# Nanobody loops on a Streptomyces carrier domain: a walk through the changes

The target is a carrier domain-containing protein from Streptomyces, and the binder is a nanobody. Carrier domains typically hold biosynthetic intermediates on a flexible arm attached to a conserved serine. Every structure and outcome here is computed, not measured, so real binding could turn out differently.

Target sequence: MELTAIVADVLGIAPERVVDSARPGELENWDSVRHVHLIMRLEKQYGVSFDYAEMTRLTSVGDIRSALREKGADTGVARGGETGGRSGGESGAEPAARAENGNV

Starting binder sequence: QVQLQESGGGLVQPGGSLRLSCTASESNILIYNMGWYRQISGKERELVARIDFLTGDTDYSDSVKGRFTITRDNTKNTVYLQMNSLKRGDTAVYYCNADYFVKRRERNIWGQGTQVTVSS

Modelled complex:
């Protein structure tokens, strides 16, 4: 299952709305609780672990994709329900977003 | 065990200001929202203000909009309520409430409450 599909399912939105630049607070329903649920869903799907500090630093879909790849969650190892973990072109132009603790 | 430490209540004249604070004392948790509820004597506990710790999005009851401001400090697991232009109808016990994760489980906790009294 692709990252985009998981994000769309957790947020309850159309998959085409899930672009790498998408951030918590910008998409419908992407609040703190769903963010944690999303990350926990990804832990199960890809067999990886995030600590809570890492969860708060993941500030976009692109950040999540990069973090998963860095943890070896890339589906280069065939896993059930995963069709490649990368659905094609990623946004390499999206810089790692800084933690936005003051994002009111 | 998570506990909430509340401060800042007291007695103030109408038109005055108070600032409440509430800190969750515990490591290895993720606070995902915190806020304040109040119980006016003889009434049910009601929302005053709440803030999402990731997004900063706020929710205020209509009765306090424009007068109260909620803010957070994620690094201290702390929420503040600035209460301006206080009215006698704001007299209540104010309770901090936090939703948090610990060991991947969602939990909720209430503070012990702090009295705010607006009286001339």
């Amino acid at each position: 299952m692709e990252l985009t599909a998981i994000v769309a399912d957790v947020l309850g939105i159309a998959p085409e709305r899930v672009v790498d630049s998408a951030r918590p607070g910008e998409l419908e329903n992407w609040d703190s609780v769903r963010h944690v649920h999303l990350i926990m869903r990804l832990e199960k799907q890809y067999g990886v672990s995030f600590d809570y500090a890492e969860m708060t630093r993941l500030t976009s879909v692109g950040d999540i994709r990069s973090a998963l790849r860095e943890k070896g969650a890339d589906t280069g190892v065939a896993r059930g329900g995963e069709t490649g973990g990368r659905s094609g072109g990623e946004s390499g132009a999206e810089p790692a977003a800084r933690a936005e603790n003051g994002n009111v | 065990q998570v506990q909430l430490q509340e401060s800042g209540g007291g007695l103030v004249q109408p038109g005055g200001s108070l600032r409440l604070s509430c800190t969750a004392s515990e490591s290895n948790i993720l606070i995902y929202n915190m806020g304040w509820y109040r119980q006016i004597s003889g009434k049910e506990r009601e929302l005053v203000a709440r803030i999402d710790f990731l997004t900063g999005d706020t929710d205020y009851s209509d009765s306090v909009k424009g007068r109260f401001t909620i803010t957070r400090d994620n690094t201290k697991n702390t929420v503040y309520l600035q209460m301006n232009s206080l009215k006698r109808g704001d007299t209540a016990v104010y309770y901090c409430n936090a939703d948090y994760f610990v060991k991947r489980r969602e939990r909720n906790i209430w503070g012990q409450g702090t009295q705010v009294t607006v009286s001339s």

Numbering simply counts along each chain as shown, not by an antibody scheme.

## How the starting design sits

All three binder loops touch the target, mostly along a helical face with some loop residues at its edges. In CDR1, binder L30 packs against target V36, Y52, M55 and T56, while binder Y32 sits on target S32 and V33 and makes a backbone hydrogen bond to S32.

In CDR2, binder D52 hydrogen-bonds to both the side chain and backbone of target S32, although target D31, another acid, is close by. Binder L54 rests on target P24, S32 and H35 and adds a backbone hydrogen bond to S32. Binder T55 touches target P24 and G25.

In CDR3, binder F101 covers target V33, V36, H37, M40 and Y52. Binder R104 forms a salt bridge with target E43, packs on M40, and hydrogen-bonds to the backbone of F50 through its side chain and to Y52 through its own backbone. Binder E106 hydrogen-bonds to target H37.

Each step below alters the running best, meaning the strongest design so far by prediction. A change is kept only if it is predicted to improve on that design.

## CDR3: the charged positions

The first step is R104→A in CDR3. This variant of the binder is predicted to engage the target far less strongly than the running best does, so R104 stays. The arginine had a salt bridge to target E43, packing on M40 and hydrogen bonds to F50 and Y52. The model finds no reliable placement for the variant. A likely reason is that alanine has no charge to offer E43.

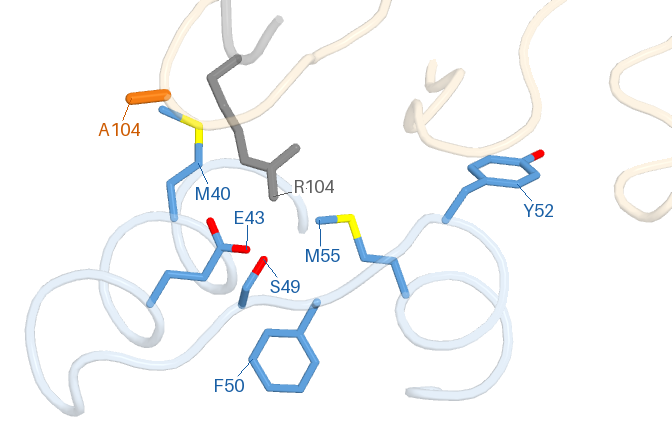
R104→A, with the old side chain in gray, the new one in orange and target residues including M40, E43, F50 and Y52 in blue. Here and below, any dashes link polar atoms that lie close in one sampled model; the discussion ignores those that don't recur across predictions.

Next step — E106→Q, binder against the target: predicted to be no change from the running best, so E106 stays. The glutamate's hydrogen bond to target H37 gives way to slight contact with V33 and H37. Binder D52 also loses its packing on target S32 and its closeness to D31. Glutamine is similar in size to glutamate but uncharged, which may be why the swap is tolerated.

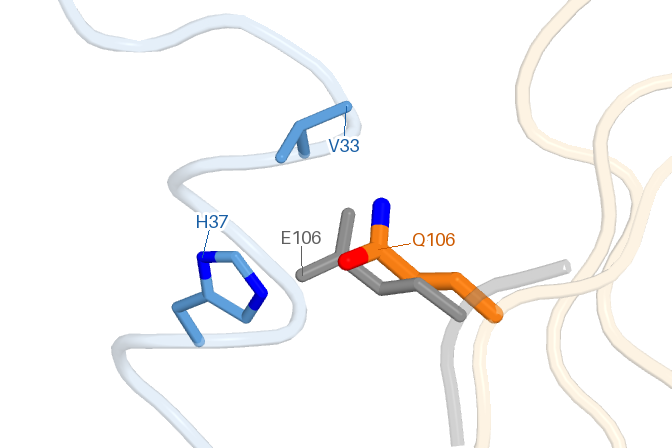
E106→Q beside target residues V33 and H37.

The following step returns to the arginine with R104→V. In silico, this change should lower affinity for the target by a large margin, and it is dropped. The same salt bridge, packing and hydrogen bonds are at stake, and again no dependable pose emerges. Valine is greasier and bulkier than alanine but just as uncharged, so the inference about E43 still holds.

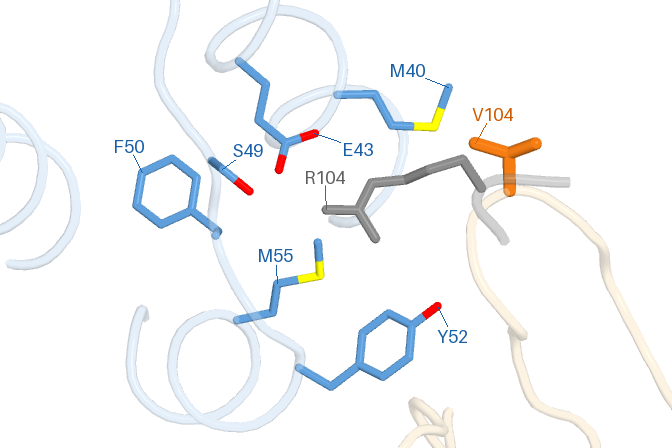
R104→V among target residues M40, E43, F50 and Y52.

The next step is E106→Y. This variant is predicted to engage the target far less strongly than the running best does, and E106 stays. The original hydrogen bond to target H37 has no trustworthy replacement, because the variant's placement is uncertain. Tyrosine is much larger than glutamate or glutamine, so a poor fit beside H37 is a reasonable guess.

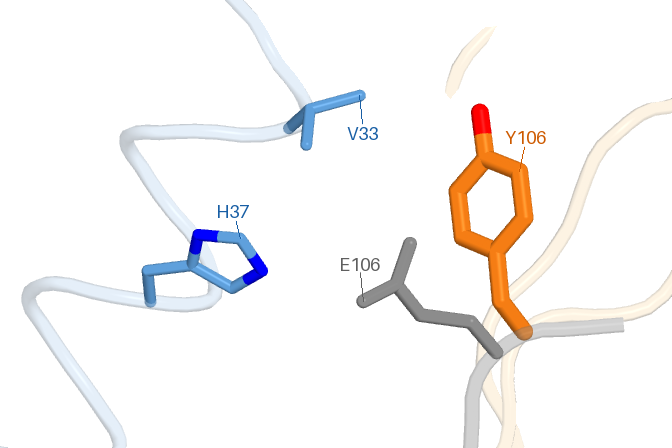
E106→Y beside target residues V33 and H37.

## CDR1 and CDR3 over the helix face

Next step — L30→I/R104→D, binder against the target: predicted to be a large regression from the running best. Neither change is kept. Binder L30 had packed on target V36, Y52, M55 and T56, and R104 had paired with E43. The variant has no reliable pose. Aspartate would place a negative charge where the arginine met an acid, a plausible problem, but the pair cannot show how much the isoleucine contributes.

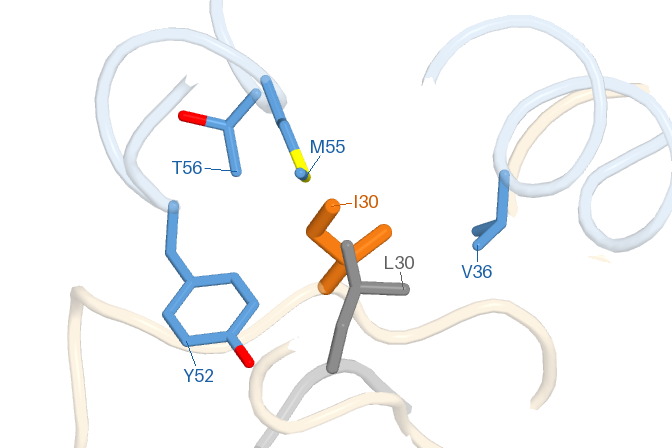
L30→I, one change of this pair, with target residues V36, Y52, M55 and T56.

The next step is L30→R alone. In silico, it should lower affinity for the target by a large margin, so the leucine remains. L30's neighbors on the target are V36, Y52, M55 and T56, and the model cannot place the arginine among them with confidence. A charged side chain probably suits this largely nonpolar patch badly.

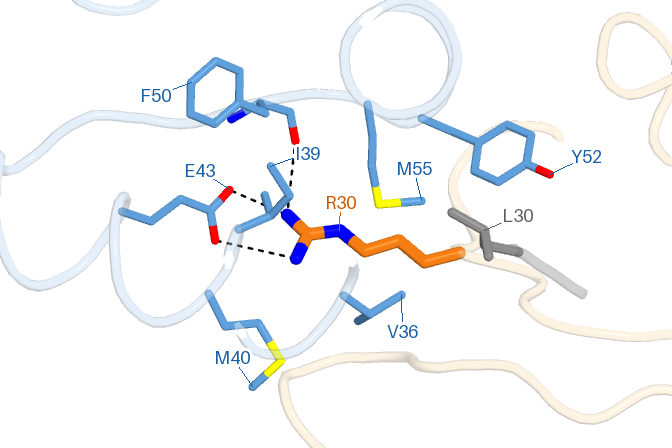
L30→R near target residues V36, M40, E43, Y52 and M55.

The following step pairs L30→I/F101→E. This variant is predicted to engage the target less strongly than the running best does, and both changes are dropped. Binder F101 had covered target V33, V36, H37, M40 and Y52, beside the patch held by L30. No dependable pose replaces that arrangement. Glutamate's charge looks ill suited to so many nonpolar neighbors, though the two changes are not separated.

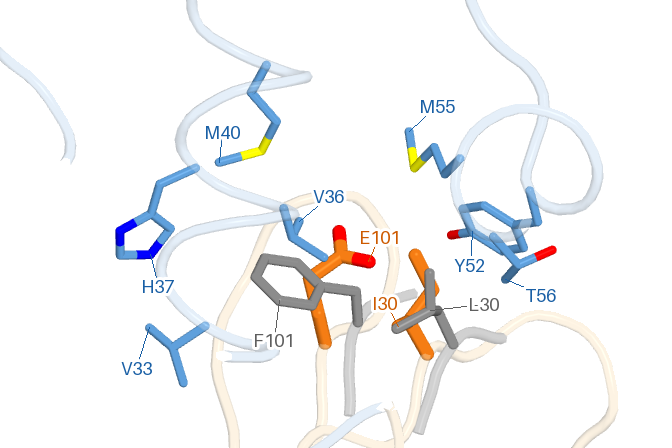
L30→I/F101→E with target residues including V33, V36, M40, Y52 and M55.

## CDR1 and CDR2 around S32

Next step — I29→V/L54→W, binder against the target: predicted to be no change from the running best, so neither is carried forward. Binder position 29 makes only slight contact with target Y52 before and after. W54 keeps L54's packing on target P24, S32 and H35, adds V36 and T59, and hydrogen-bonds to the backbone of L58. Meanwhile, the backbone hydrogen bonds from binder L54 and Y32 to target S32 disappear. Those gains and losses may offset each other.

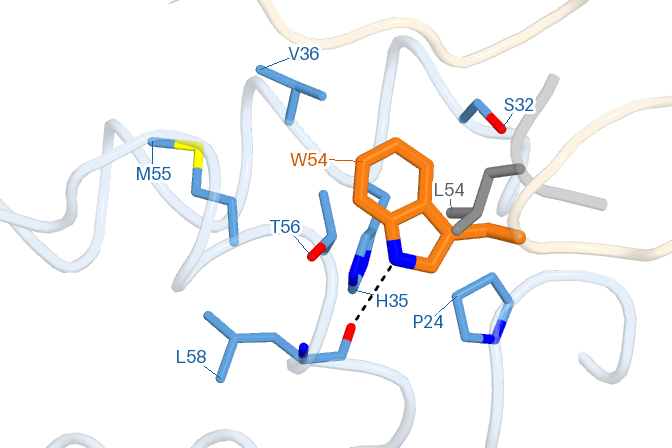
L54→W, one change of this pair, with target residues P24, S32, H35, V36 and L58.

The next step joins L30→T/F101→W. In silico, this pair should lower affinity for the target by a large margin, and the running best stands. The leucine and phenylalanine had shared target V36 and Y52, and the variant shows no reliable arrangement there. Threonine is smaller and more polar than leucine, while tryptophan is larger than phenylalanine. Either could disturb the fit, and the pair does not say which does.

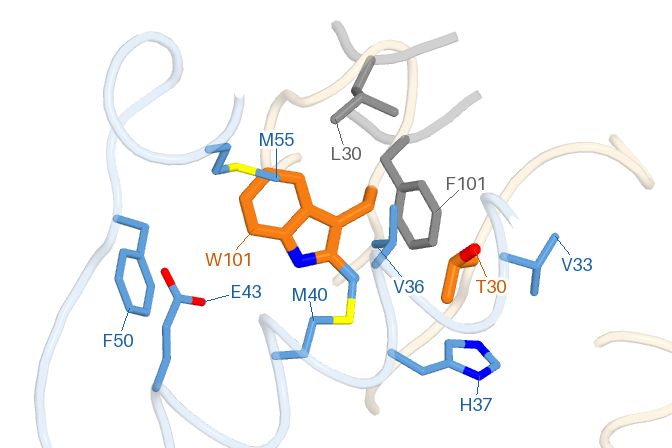
L30→T/F101→W with target residues including V33, V36, H37, M40 and M55.

The following step is D52→V in CDR2. This variant is predicted to engage the target far less strongly than the running best does, so D52 stays. The aspartate had hydrogen bonds to the side chain and backbone of target S32, despite the nearby like charge of D31. The variant has no confident placement. Valine's side chain cannot hydrogen-bond, which probably outweighs any relief from removing the repulsion.

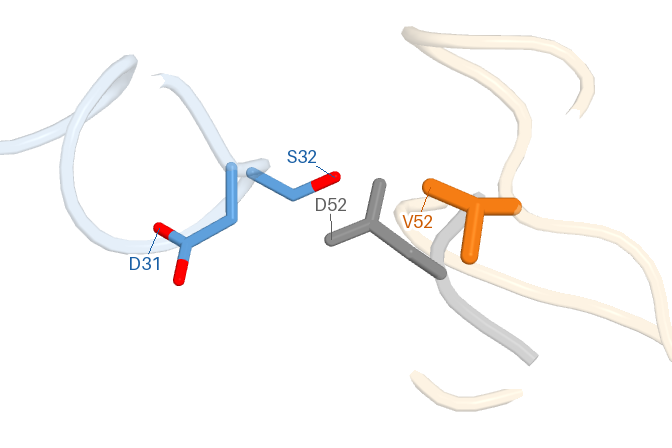
D52→V beside target residues D31 and S32.

Next step — Y32→W/L54→S, binder against the target: predicted to be a large regression from the running best. Neither change is kept. Binder Y32 had packed on target S32 and V33, and L54 on P24, S32 and H35; each also made a backbone hydrogen bond to S32. The new pose is not dependable. Serine offers much less nonpolar surface than leucine, a possible factor, but the tryptophan may matter as much.

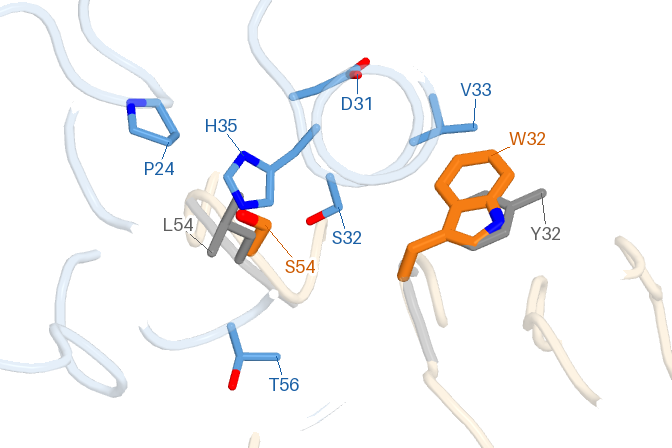
Y32→W/L54→S, the variant laid onto the earlier design's pose, with target residues including P24, S32, V33 and H35.

## The center of the paratope

The next step pairs F101→L/V102→R in CDR3. In silico, it should raise affinity for the target, and both changes are carried forward into a new running best. The contacts do not explain this. L101 keeps packing on target Y52 but loses V33, V36, H37 and M40, and binder R104 loses its packing on M40. R102, like V102, only grazes Y52. The one gain is binder Y32 packing on target V36. The benefit belongs to the pair, with no way to divide it.

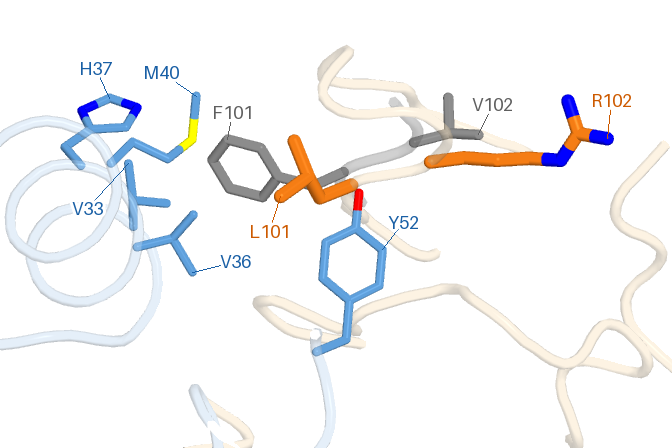
F101→L/V102→R with target residues V33, V36, H37, M40 and Y52.

The following step is Y32→L in CDR1, made on that new background. This variant is predicted to engage the target more strongly than the running best does, so L32 is carried forward too. It retains the tyrosine's packing on target S32, V33 and V36 and its backbone hydrogen bond to S32. Binder L101 now also packs on target V36 and M40, and R104 regains M40. In exchange, binder L30 gives up V36 and T56, and L54 loses its backbone hydrogen bond to S32. A nonpolar side chain plausibly suits V33 and V36.

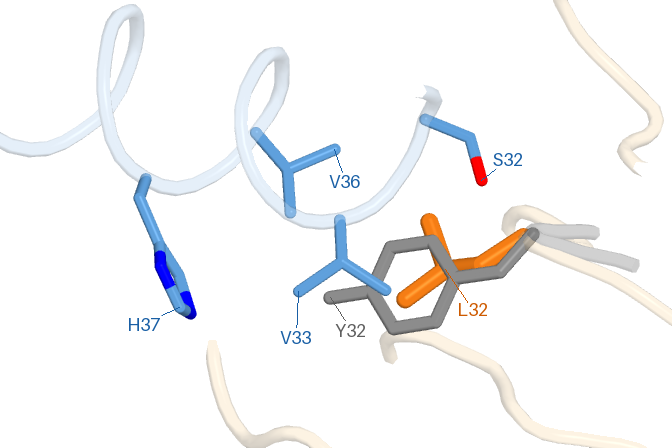
Y32→L with target residues S32, V33, V36 and H37.

Next step — L30→P/L101→S, binder against the target: predicted to be a large regression from the running best, and neither is kept. P30 keeps target Y52 but loses M55. S101 has only slight contact with V36, where L101 had packed on V36, M40 and Y52. The backbone hydrogen bonds from binder K103 and R104 to target Y52 go as well, as does E106's packing on H37. The likely cause is lost nonpolar contact, shared between the two positions in unknown proportion.

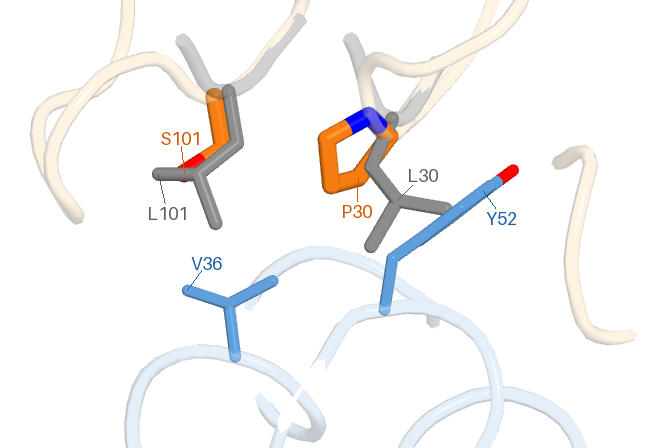
L30→P/L101→S, the old binder laid onto the new pose, with target residues V36 and Y52.

The next step is L32→K/R104→L. In silico, this pair should lower affinity for the target by a large margin, and both residues revert. Binder L32 had packed on target S32, V33 and V36, while R104 had its salt bridge to E43. The model gives no reliable pose for the variant. Losing the positive charge opposite E43 is a fair suspect, but the lysine's share remains unknown.

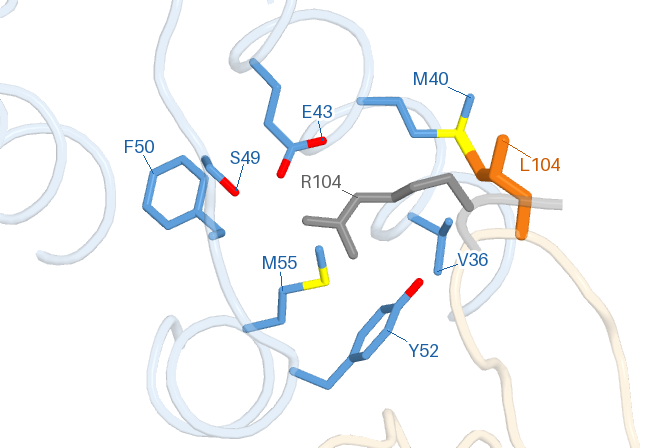
R104→L, one change of this pair, with target residues including M40, E43, F50 and Y52.

## The edges of CDR3 and CDR2

The following step is K103→R/R105→E. This variant is predicted to engage the target as strongly as the running best does, so neither change is adopted. R103 retains the backbone hydrogen bond to target Y52 that K103 made. Position 105 has no lasting target contact with either residue, which fits the neutral result even though its charge is reversed.

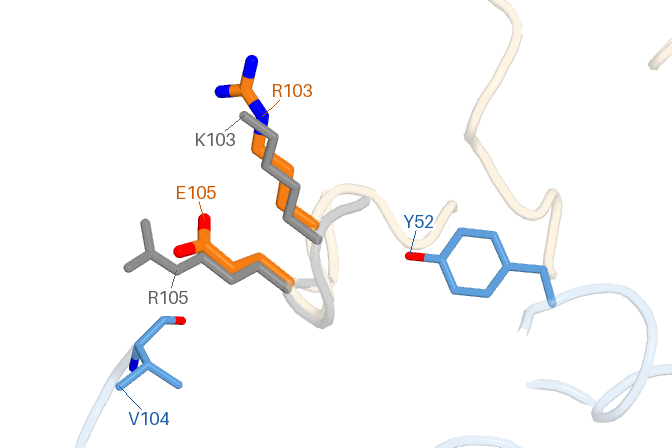
K103→R/R105→E with target residues Y52 and V104.

Next step — D57→G, binder against the target: predicted to be no change from the running best, and D57 stays. The aspartate had only brushed target G25, and the glycine makes no steady contact. With so little to lose, a neutral outcome is unsurprising.

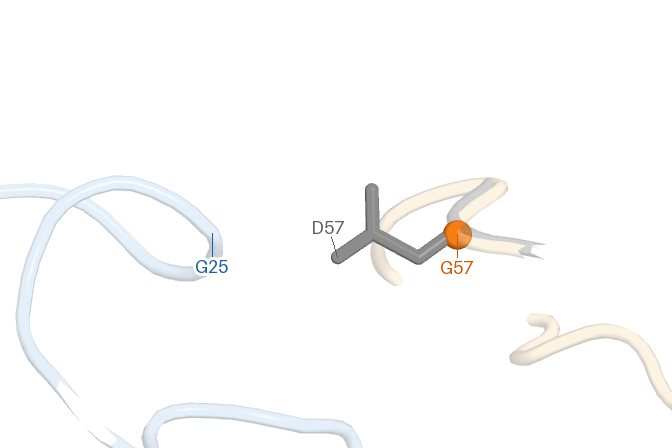
D57→G beside target residue G25.

The next step is T55→W in CDR2. In silico, it should lower affinity for the target, so the threonine remains. W55 gains packing on target D31, H35 and T59, keeps P24, and hydrogen-bonds to the backbone of W30, but loses G25. The whole pose shifts: binder L30 loses target M55, L54 loses P24, and K103 loses its backbone hydrogen bond to Y52. The large tryptophan probably displaces its neighbors.

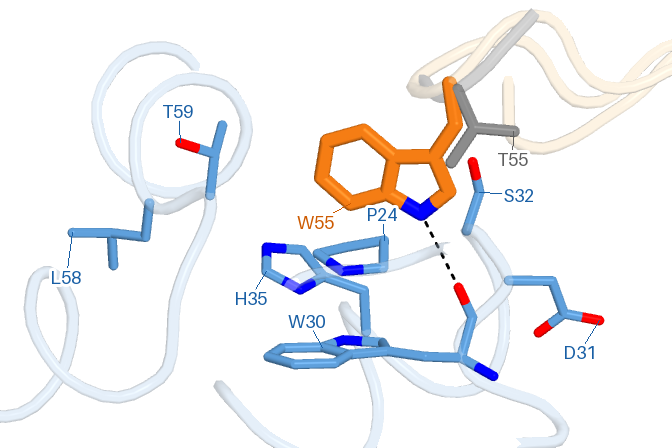
T55→W, the old binder laid onto the new pose, with target residues including P24, W30, D31, H35 and T59.

## The finished binder

The overall best by prediction carries Y32→L, F101→L and V102→R. It is expected to bind far more strongly than the starting design.

Final binder sequence: QVQLQESGGGLVQPGGSLRLSCTASESNILILNMGWYRQISGKERELVARIDFLTGDTDYSDSVKGRFTITRDNTKNTVYLQMNSLKRGDTAVYYCNADYLRKRRERNIWGQGTQVTVSS

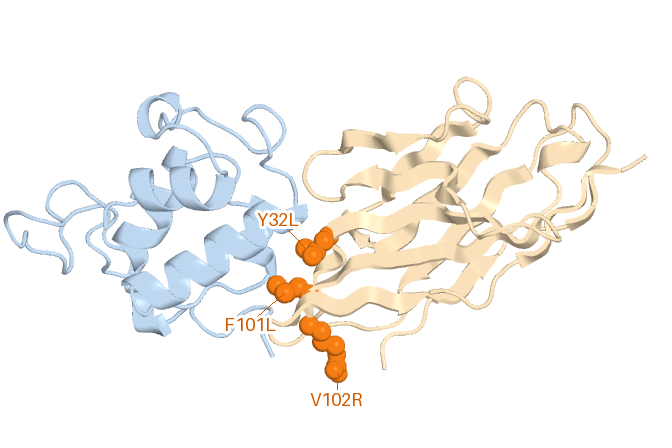
The whole final complex, with the target in pale blue, the binder in pale orange and the side chains that differ from the start as orange spheres.

## What this target wants from a binder

The predictions favor a nonpolar center with well-placed polar groups around it. At binder position 30, leucine packs on target Y52 and M55. Arginine fails there on its own; isoleucine, threonine and proline appear only in losing pairs, so their individual effects are uncertain. At position 32, leucine is favored over tyrosine against target V33 and V36. Tryptophan and lysine there were tried only alongside other changes.

At position 101, leucine works together with R102, packing on target V36, M40 and Y52. Glutamate, tryptophan and serine at 101 all sit in losing pairs, so avoiding them is sensible but not proven.

The polar positions are more exacting. Position 104 favors arginine, whose positive charge meets target E43. Alanine and valine each fail alone, and the pairs containing aspartate or leucine fail too. Position 52 favors aspartate for its hydrogen bonds to target S32, even with D31 nearby; valine is a poor substitute. Position 106 accepts glutamate or glutamine beside target H37, but not bulky tyrosine.

In CDR2, position 54 favors a sizable nonpolar side chain: leucine works, and tryptophan is tolerated alongside V29, while serine appears only in a losing pair. Position 55 is better left as threonine than filled with tryptophan, a reminder that added contacts can cost others. Positions 57, 103 and 105 look more forgiving of the changes tried, making them reasonable places to vary when other properties need adjusting.